How can one binder cover exposed aromatic and aliphatic side chains while also accommodating the glutamates and backbone groups that lie among them? This is the problem posed by a site on a DUF2958 domain-containing protein from Gammaproteobacteria.

Target sequence: MPAINLAALRNFIPAGELAVIRSCVAGEEGAYFRAKLIEFSERVQTMPKIYEQHGLGTAAVAHLRYFRGDSAWYVIERDTSNEQLQAFGMAALGGYEPELGYINLAELIAAGVELDLHFSPTRLDALEALAA

Starting nanobody (VHH): EVQLVESGGGVVQPGGSLRLSCAASGFELSQFAMSWVRQAPGKGPEWVSRIRTTGSKTYYADSVKGRFTISRDNSKNTLYLQMNSLRPEDTALYYCARWFISFGEYDSSSQGTLVTVSS

The predicted pose of the binder on its target:
């Protein structure tokens, strides 16, 4: 049953962004934002764990995108080995080549780096950041 | 549990060489870009060098460029720092750290190995 899991979402959406989304649920676009909360609740709970996409290289699928200015971070696999929220992914920082590695999601969230609500799961080799 | 254990430090004369090792356990080194960081007595931490997950690219602080070489052996879960032409100002506690591509930050909580360069 699809449901909103705010506890899970708090680990993946900055508090400021989540507060805005929740306030919008009561507004004219409420159905859209409620659907997004449901969509991302499921995605953050079901996306691949560390090593589940091992060996795929650029065919691996990114499930979340975060952005700030010209920079973007793509989460490929979530690390469930401890309570510190980390992930394996790709950073496309403005002015530098994209780099695969470990992302400290807790730091992104604390800094208020925005989760892209319009991002659908996408193979790395299909991302515009790599095509550039 | 995540552990990084440094070794290879010691006392060496100026102009000498040392090779540091950092053995990782509790995680796959191949998933992390890695850094060497040093902290001289009475000073804050200073970034020294970084290497990408595969070893395809390496980066160095200007103060060590041309003298130090970072490398990794992912099959042995081990990171290395070859230090040549050592100077007294290289005296510091050296530790390895996982580099996070979030903001280019590193973990500063490992124990380290002491390098003393003195005549």
């Amino acid at each position: 049953m699809p449901a909103i899991n705010l506890a899970a979402l708090r680990n993946f959406i900055p508090a400021g962004e989540l507060a805005v989304i929740r306030s919008c649920v009561a507004g004219e676009e409420g159905a859209y934002f409620r659907a997004k909360l449901i969509e991302f609740s499921e995605r953050v709970q079901t996306m691949p764990k560390i090593y589940e996409q091992h060996g795929l290289g650029t065919a691996a699928v990114a499930h979340l995108r975060y952005f700030r200015g010209d920079s973007a971070w793509y989460v490929i696999e979530r690390d469930t080995s401890n309570e510190q929220l980390q992930a394996f992914g790709m950073a496309a920082l403005g002015g530098y080549e994209p780099e695969l590695g470990y992302i400290n999601l807790a730091e992104l969230i604390a800094a208020g780096v925005e989760l892209d609500l319009h991002f659908s799961p996408t193979r790395l080799d299909a991302l515009e950041a790599l095509a550039a | 549990e995540v552990q990084l254990v440094e070794s290879g430090g010691g006392v060496v004369q100026p102009g000498g060489s040392l090779r540091l090792s950092c053995a990782a356990s509790g995680f796959e080194l191949s998933q992390f870009a890695m850094s060497w960081v040093r902290q001289a007595p009475g000073k804050g931490p200073e970034w020294v060098s970084r290497i990408r997950t595969t070893g395809s690219k390496t980066y160095y602080a200007d103060s060590v460029k041309g003298r130090f070489t970072i490398s990794r052996d992912n099959s042995k879960n081990t990171l290395y720092l070859q230090m040549n032409s050592l100077r007294p100002e290289d005296t510091a506690l050296y530790y390895c750290a996982r580099w996070f591509i979030s903001f280019g930050e590193y973990d500063s909580s490992s124990q380290g190995t002491l390098v003393t360069v003195s005549s």

All structures here are predictions, and each verdict on binding is computed from them, not measured. Numbering runs sequentially along each chain, without an antibody scheme. Each variant is one mutation of the parent, the best nanobody so far.

## E28Y

What happens when E28 in CDR1, which rests against target Y51, becomes tyrosine? The variant is a better predicted binder and becomes the parent. Y28 has the same partner, so a ring probably suits this aromatic neighbour better than a carboxylate does.

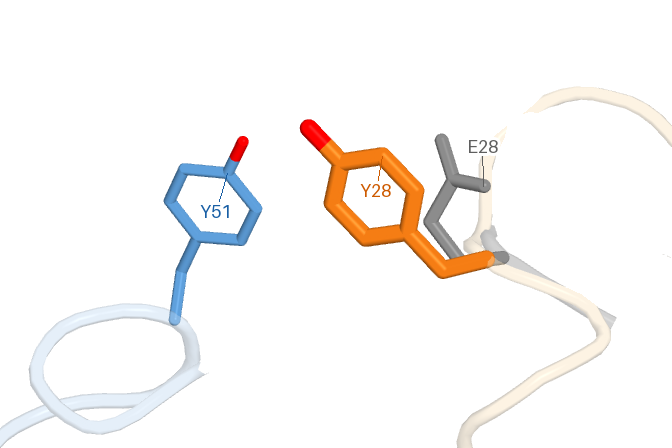
E28Y beside target Y51, with the old side chain gray, the new one orange and target residues blue. These views use one predicted model apiece and draw its polar contacts as dashes; the text follows the consensus of the predictions, so the two can differ.

## Q31Y

Binder Q31 lies against target F88 and Y102, so how does Q31Y fare? It gives a better predicted binder and is carried forward. Y31 keeps both partners, reaches target I50, Y51 and H54, and hydrogen-bonds to target E77. Tyrosine seems to match a largely aromatic patch that includes an acid.

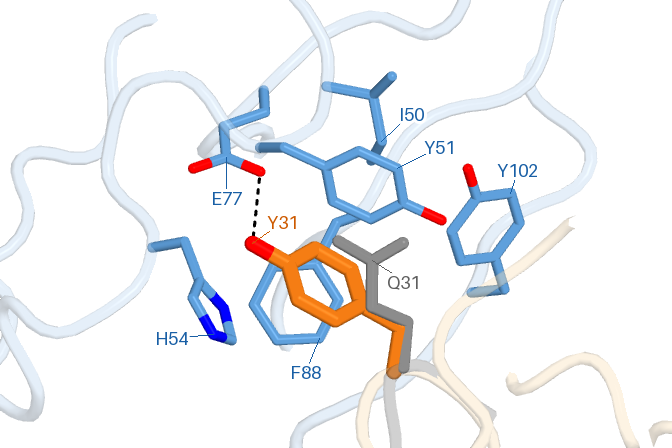
Q31Y among target I50, Y51, H54, E77, F88 and Y102.

## L29F

Does L29F matter, given that L29 has no consistent contact with the target? The result is a better predicted binder, and the parent now carries Y28, F29 and Y31. F29 makes no consistent contact either, so direct interactions do not explain the gain. It may help shape CDR1 from within.

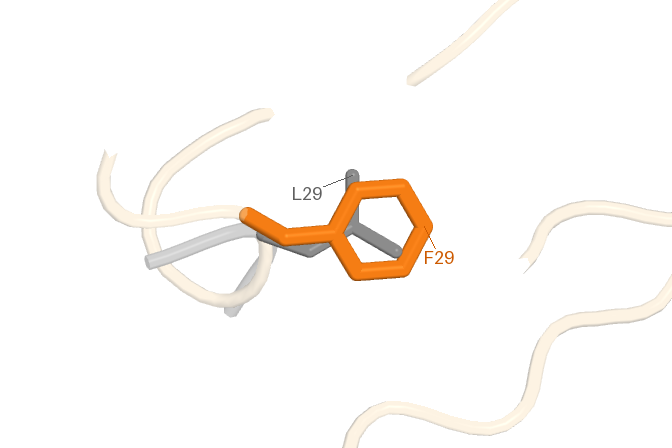
L29F, with no target residue near enough to draw.

## E105L

In CDR3, E105 hydrogen-bonds to target N104; what does leucine do there? E105L is a far poorer predicted binder, and the parent stays. Leucine cannot form that bond and only grazes target E107, which suggests that a hydrocarbon is ill suited to this polar spot.

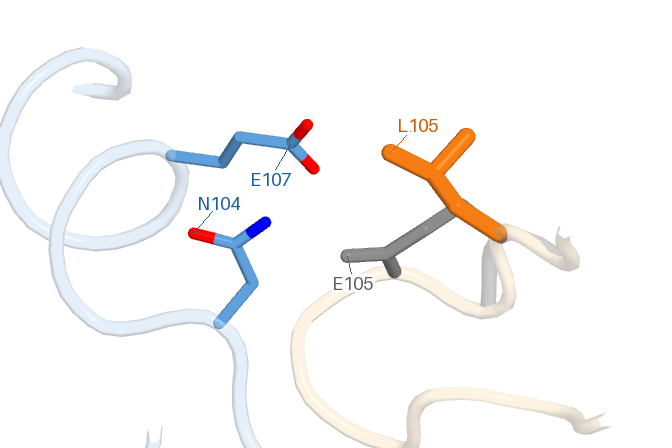
E105L near target N104 and E107.

## R50Q

What follows from R50Q, at an arginine that forms a salt bridge with target E99? This variant is a poorer predicted binder and is set aside. Q50 hardly reaches that glutamate, and binder R52 loses its own bridge to it. The lost charge pairing is the likely cost.

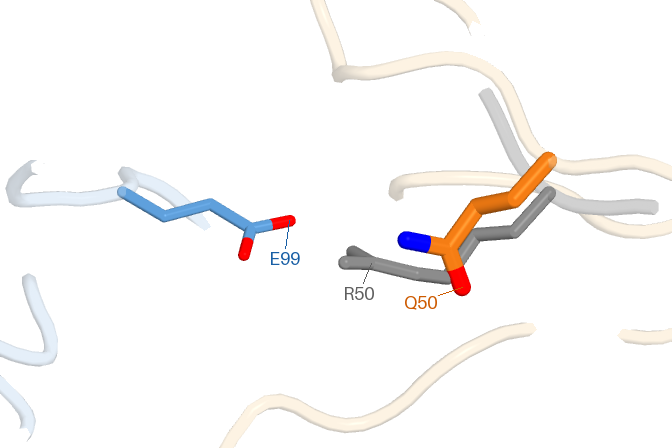
R50Q beside target E99.

## F100Y

Binder F100 sits against target Y102 and N104, so what does the added hydroxyl of F100Y bring? Predicted binding is essentially unchanged, and the parent keeps F100. Y100 holds both contacts and hydrogen-bonds to target Q86, while binder E105 loses its bond to target N104. The two changes may offset each other.

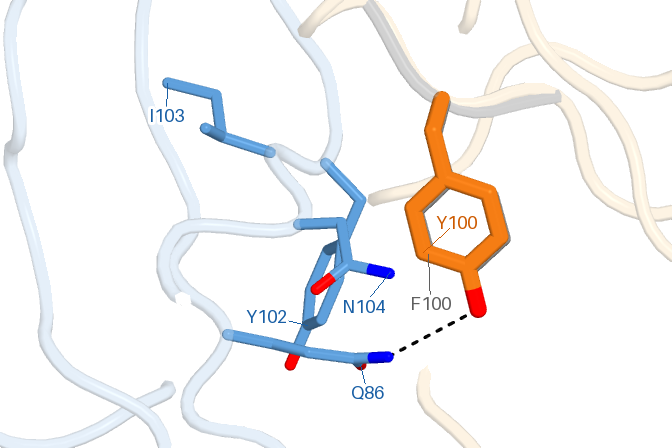
F100Y with target Q86, Y102, I103 and N104.

## E105Q

How does E105Q, which keeps the size but removes the charge of the residue bonded to target N104, compare? It is a poorer predicted binder and is dropped. Q105 hydrogen-bonds to target E107 instead. Glutamine costs less than leucine, so polarity appears to help, with glutamate suiting the position best of the three.

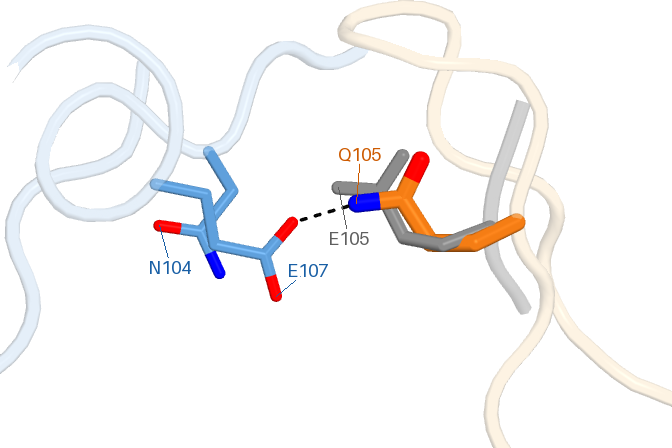
E105Q near target N104 and E107.

## S102A

Binder S102 touches target L108 and hydrogen-bonds to target W73 and the backbone of target N104; what if it becomes alanine? A poorer predicted binder results, so serine stays. The bond to W73, made by the binder's backbone, survives, but the other two contacts go. The missing hydroxyl probably accounts for the decline.

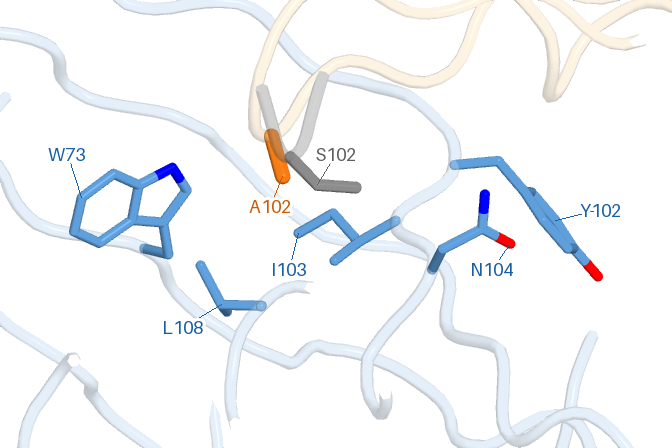
S102A among target W73, Y102, I103, N104 and L108.

## F32I

What is the effect of F32I, where the binder's ring leans on target Y102? The variant is a much poorer predicted binder and is not kept. Its placement on the target cannot be modelled reliably, so there are no new contacts to interpret. A branched side chain may be unable to stand in for the flat ring.

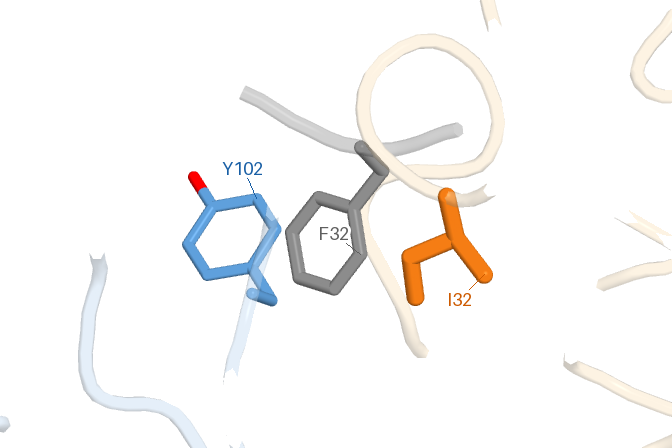
F32I with target Y102.

## T53Q

In CDR2, T53 only brushes target L100 and G101, so what does the longer side chain of T53Q do? It makes a far poorer predicted binder, and threonine remains. Q53 gains a hydrogen bond to the backbone of target L100, but binder R52 loses its bonds to the backbone of target E97 and P98. The added length seems to unsettle that neighbour.

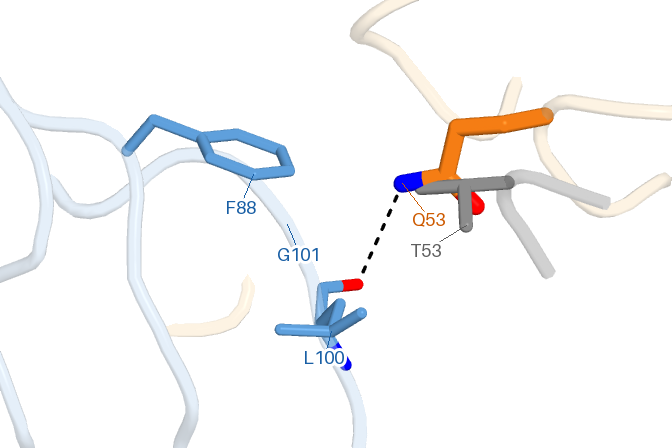
T53Q near target F88, L100 and G101.

## A33K

What comes of A33K, which puts a positive charge where alanine lightly touches target E99? The mutation yields a much poorer predicted binder and is discarded. K33 does form a salt bridge with E99, but binder I101 loses contact with that glutamate, and binder R52 trades its bonds to the target backbone for a bridge to target E97. Crowding may outweigh the new charge pairs.

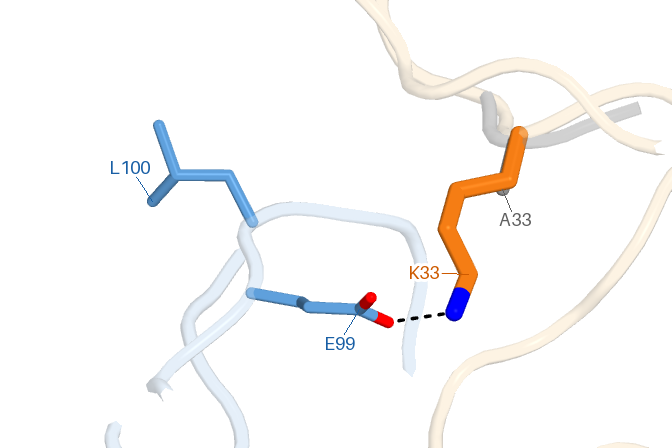
A33K beside target E99 and L100.

## Y31R

Binder Y31 contacts target I50, Y51, F88 and Y102 and hydrogen-bonds to target E77; how does arginine compare? Y31R is a poorer predicted binder, so tyrosine is retained. R31 forms a salt bridge with E77 and still meets the aromatic residues, but loses I50. As with glutamine, a flexible polar chain probably fills this patch less well than a ring.

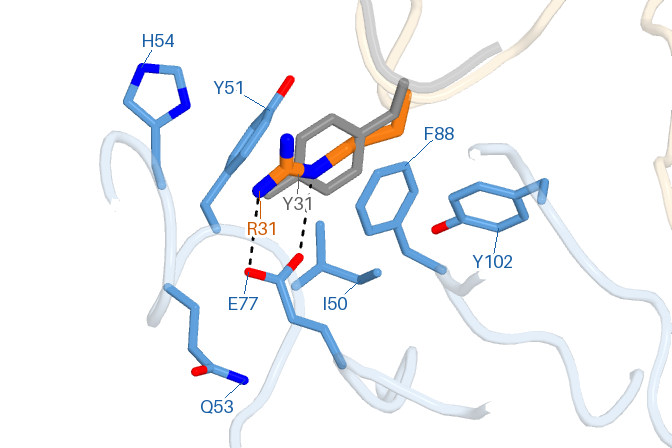
Y31R among target I50, Y51, E77, F88, Y102 and their neighbours.

## S102L

What if S102, bonded to target W73 and N104 and touching target L108, grows into leucine? S102L is a far poorer predicted binder and goes no further. Leucine lies against target W73, E107 and L108, but both hydrogen bonds vanish, and binder F100 and I101 lose contacts too. Since alanine costs less, bulk likely adds to the penalty of losing the hydroxyl.

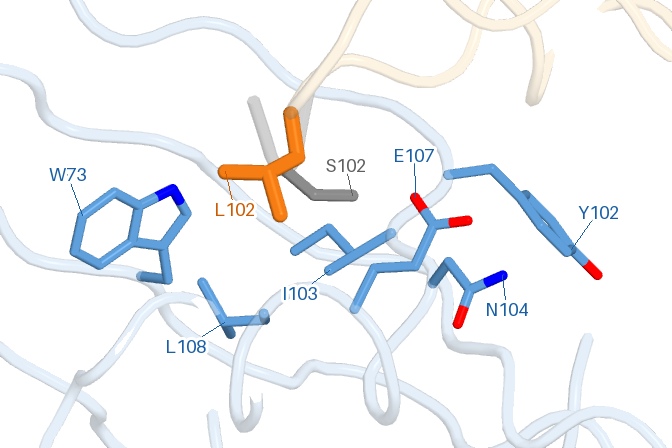
S102L among target W73, Y102, I103, N104, E107 and L108.

## Y28K

In the parent, Y28 rests on target I50 and Y51, so where does Y28K lead? It leads to a poorer predicted binder, and the parent stands. Lysine keeps Y51 but not I50, presumably because its slim chain offers less surface than a ring.

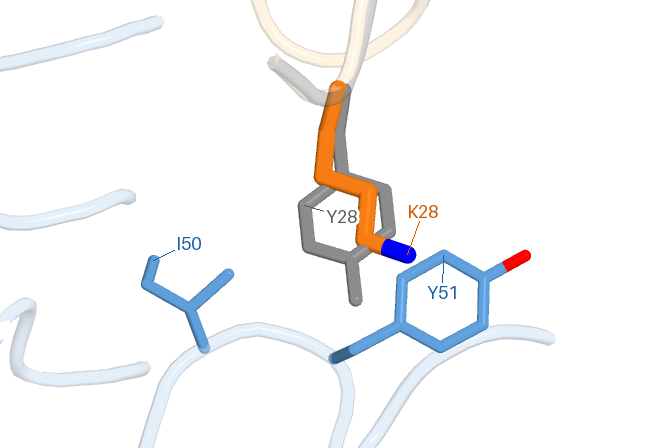
Y28K beside target I50 and Y51.

## I101R

Binder I101 nestles among target M90, A91, E99, L100, G101 and I103; how is arginine received there? I101R is a much poorer predicted binder and is left behind. R101 keeps the backbone hydrogen bond with target Y102 and adds a salt bridge to E99, but gives up M90, A91, L100 and I103. A charge pair apparently cannot repay the lost hydrophobic contact.

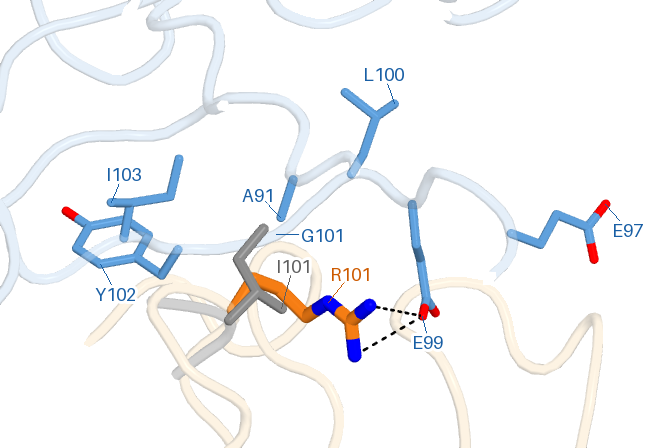
I101R with target A91, E97, E99, L100, G101, Y102 and I103.

## F100Q

What does F100Q change, replacing the ring against target Y102 and N104 with an amide? The variant is a far poorer predicted binder, so F100 stays. Q100 only skims target Y102, I103 and N104, and polar contacts elsewhere lapse. Given that tyrosine is tolerated, the ring seems to be what matters.

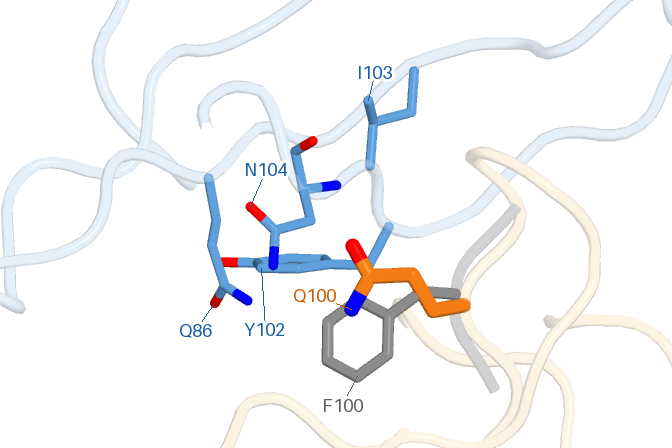
F100Q with target Q86, Y102, I103 and N104.

## F100D

How does the same contact with target Y102 and N104 respond to F100D? This too is a far poorer predicted binder and is not adopted. D100 loses both contacts and sits near the like charge of target E107. Repulsion may contribute, although the neutral glutamine variant suggests that losing the ring is enough.

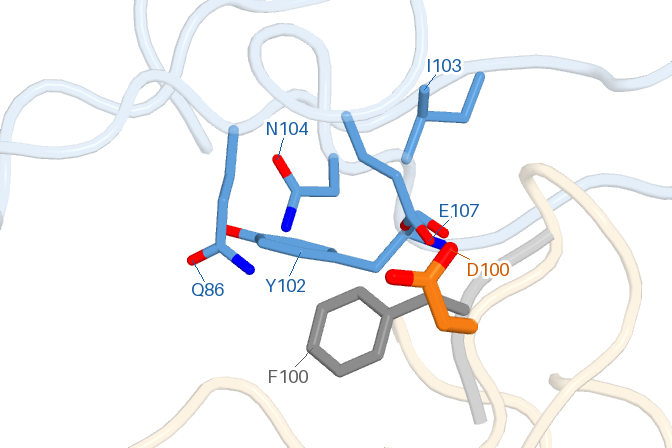
F100D with target Q86, Y102, I103, N104 and E107.

## Y28T

What happens when Y28T puts a small, branched residue in place of the ring touching target I50 and Y51? The outcome is a poorer predicted binder, and Y28 remains. T28 reaches only Y51, while binder Y31 loses close contact with target Y51 and E77. Tyrosine at 28 may both cover more surface and support that nearby ring.

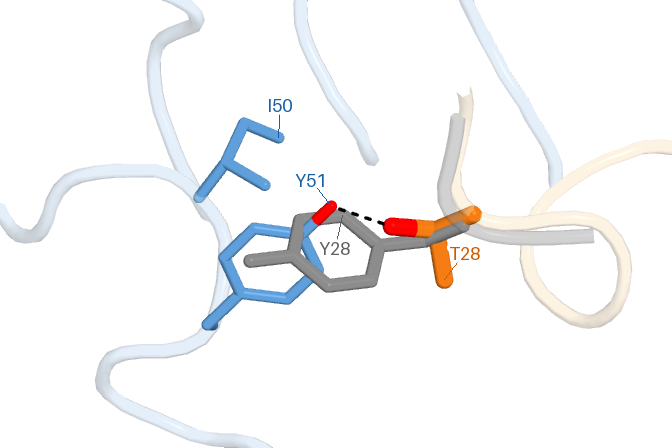
Y28T beside target I50 and Y51.

## What the target asks of a binder

The best design carries E28Y, L29F and Q31Y. It is a far better predicted binder than the start, and its interface is modelled with confidence.

Its sequence: EVQLVESGGGVVQPGGSLRLSCAASGFYFSYFAMSWVRQAPGKGPEWVSRIRTTGSKTYYADSVKGRFTISRDNSKNTLYLQMNSLRPEDTALYYCARWFISFGEYDSSSQGTLVTVSS

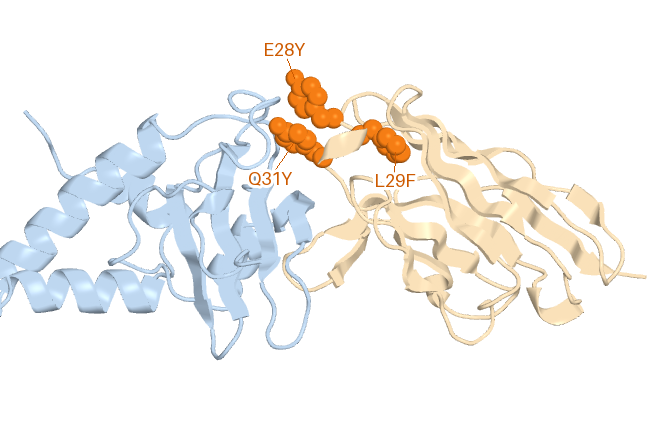
The final complex, with the target pale blue, the binder pale orange and the side chains changed by E28Y, L29F and Q31Y as orange spheres.

The predictions favor an aromatic CDR1: Y28 against target I50 and Y51, Y31 spanning the aromatic patch and bonding to target E77, and F32 against target Y102. Binder F29 is also preferred, apparently for an indirect reason.

In CDR3, they favor phenylalanine or tyrosine at 100, hydrophobic I101 against target M90, A91 and I103, and a small hydroxyl-bearing S102 and a glutamate at 105, both bonded to target N104. Binder F103 covers target E107, L108 and A111, though no variant tests it. Positive charge at binder R50 is favored opposite target E99, and the untested binder R52 and K57 pair with target E99 and E97 respectively.

The predictions disfavor removing the interface rings, putting long side chains at binder positions 33, 53 and 102, and exchanging a well-fitted hydrophobic contact for a charge. On this site, a new salt bridge or hydrogen bond is not expected to help when it comes at the expense of the contacts around it.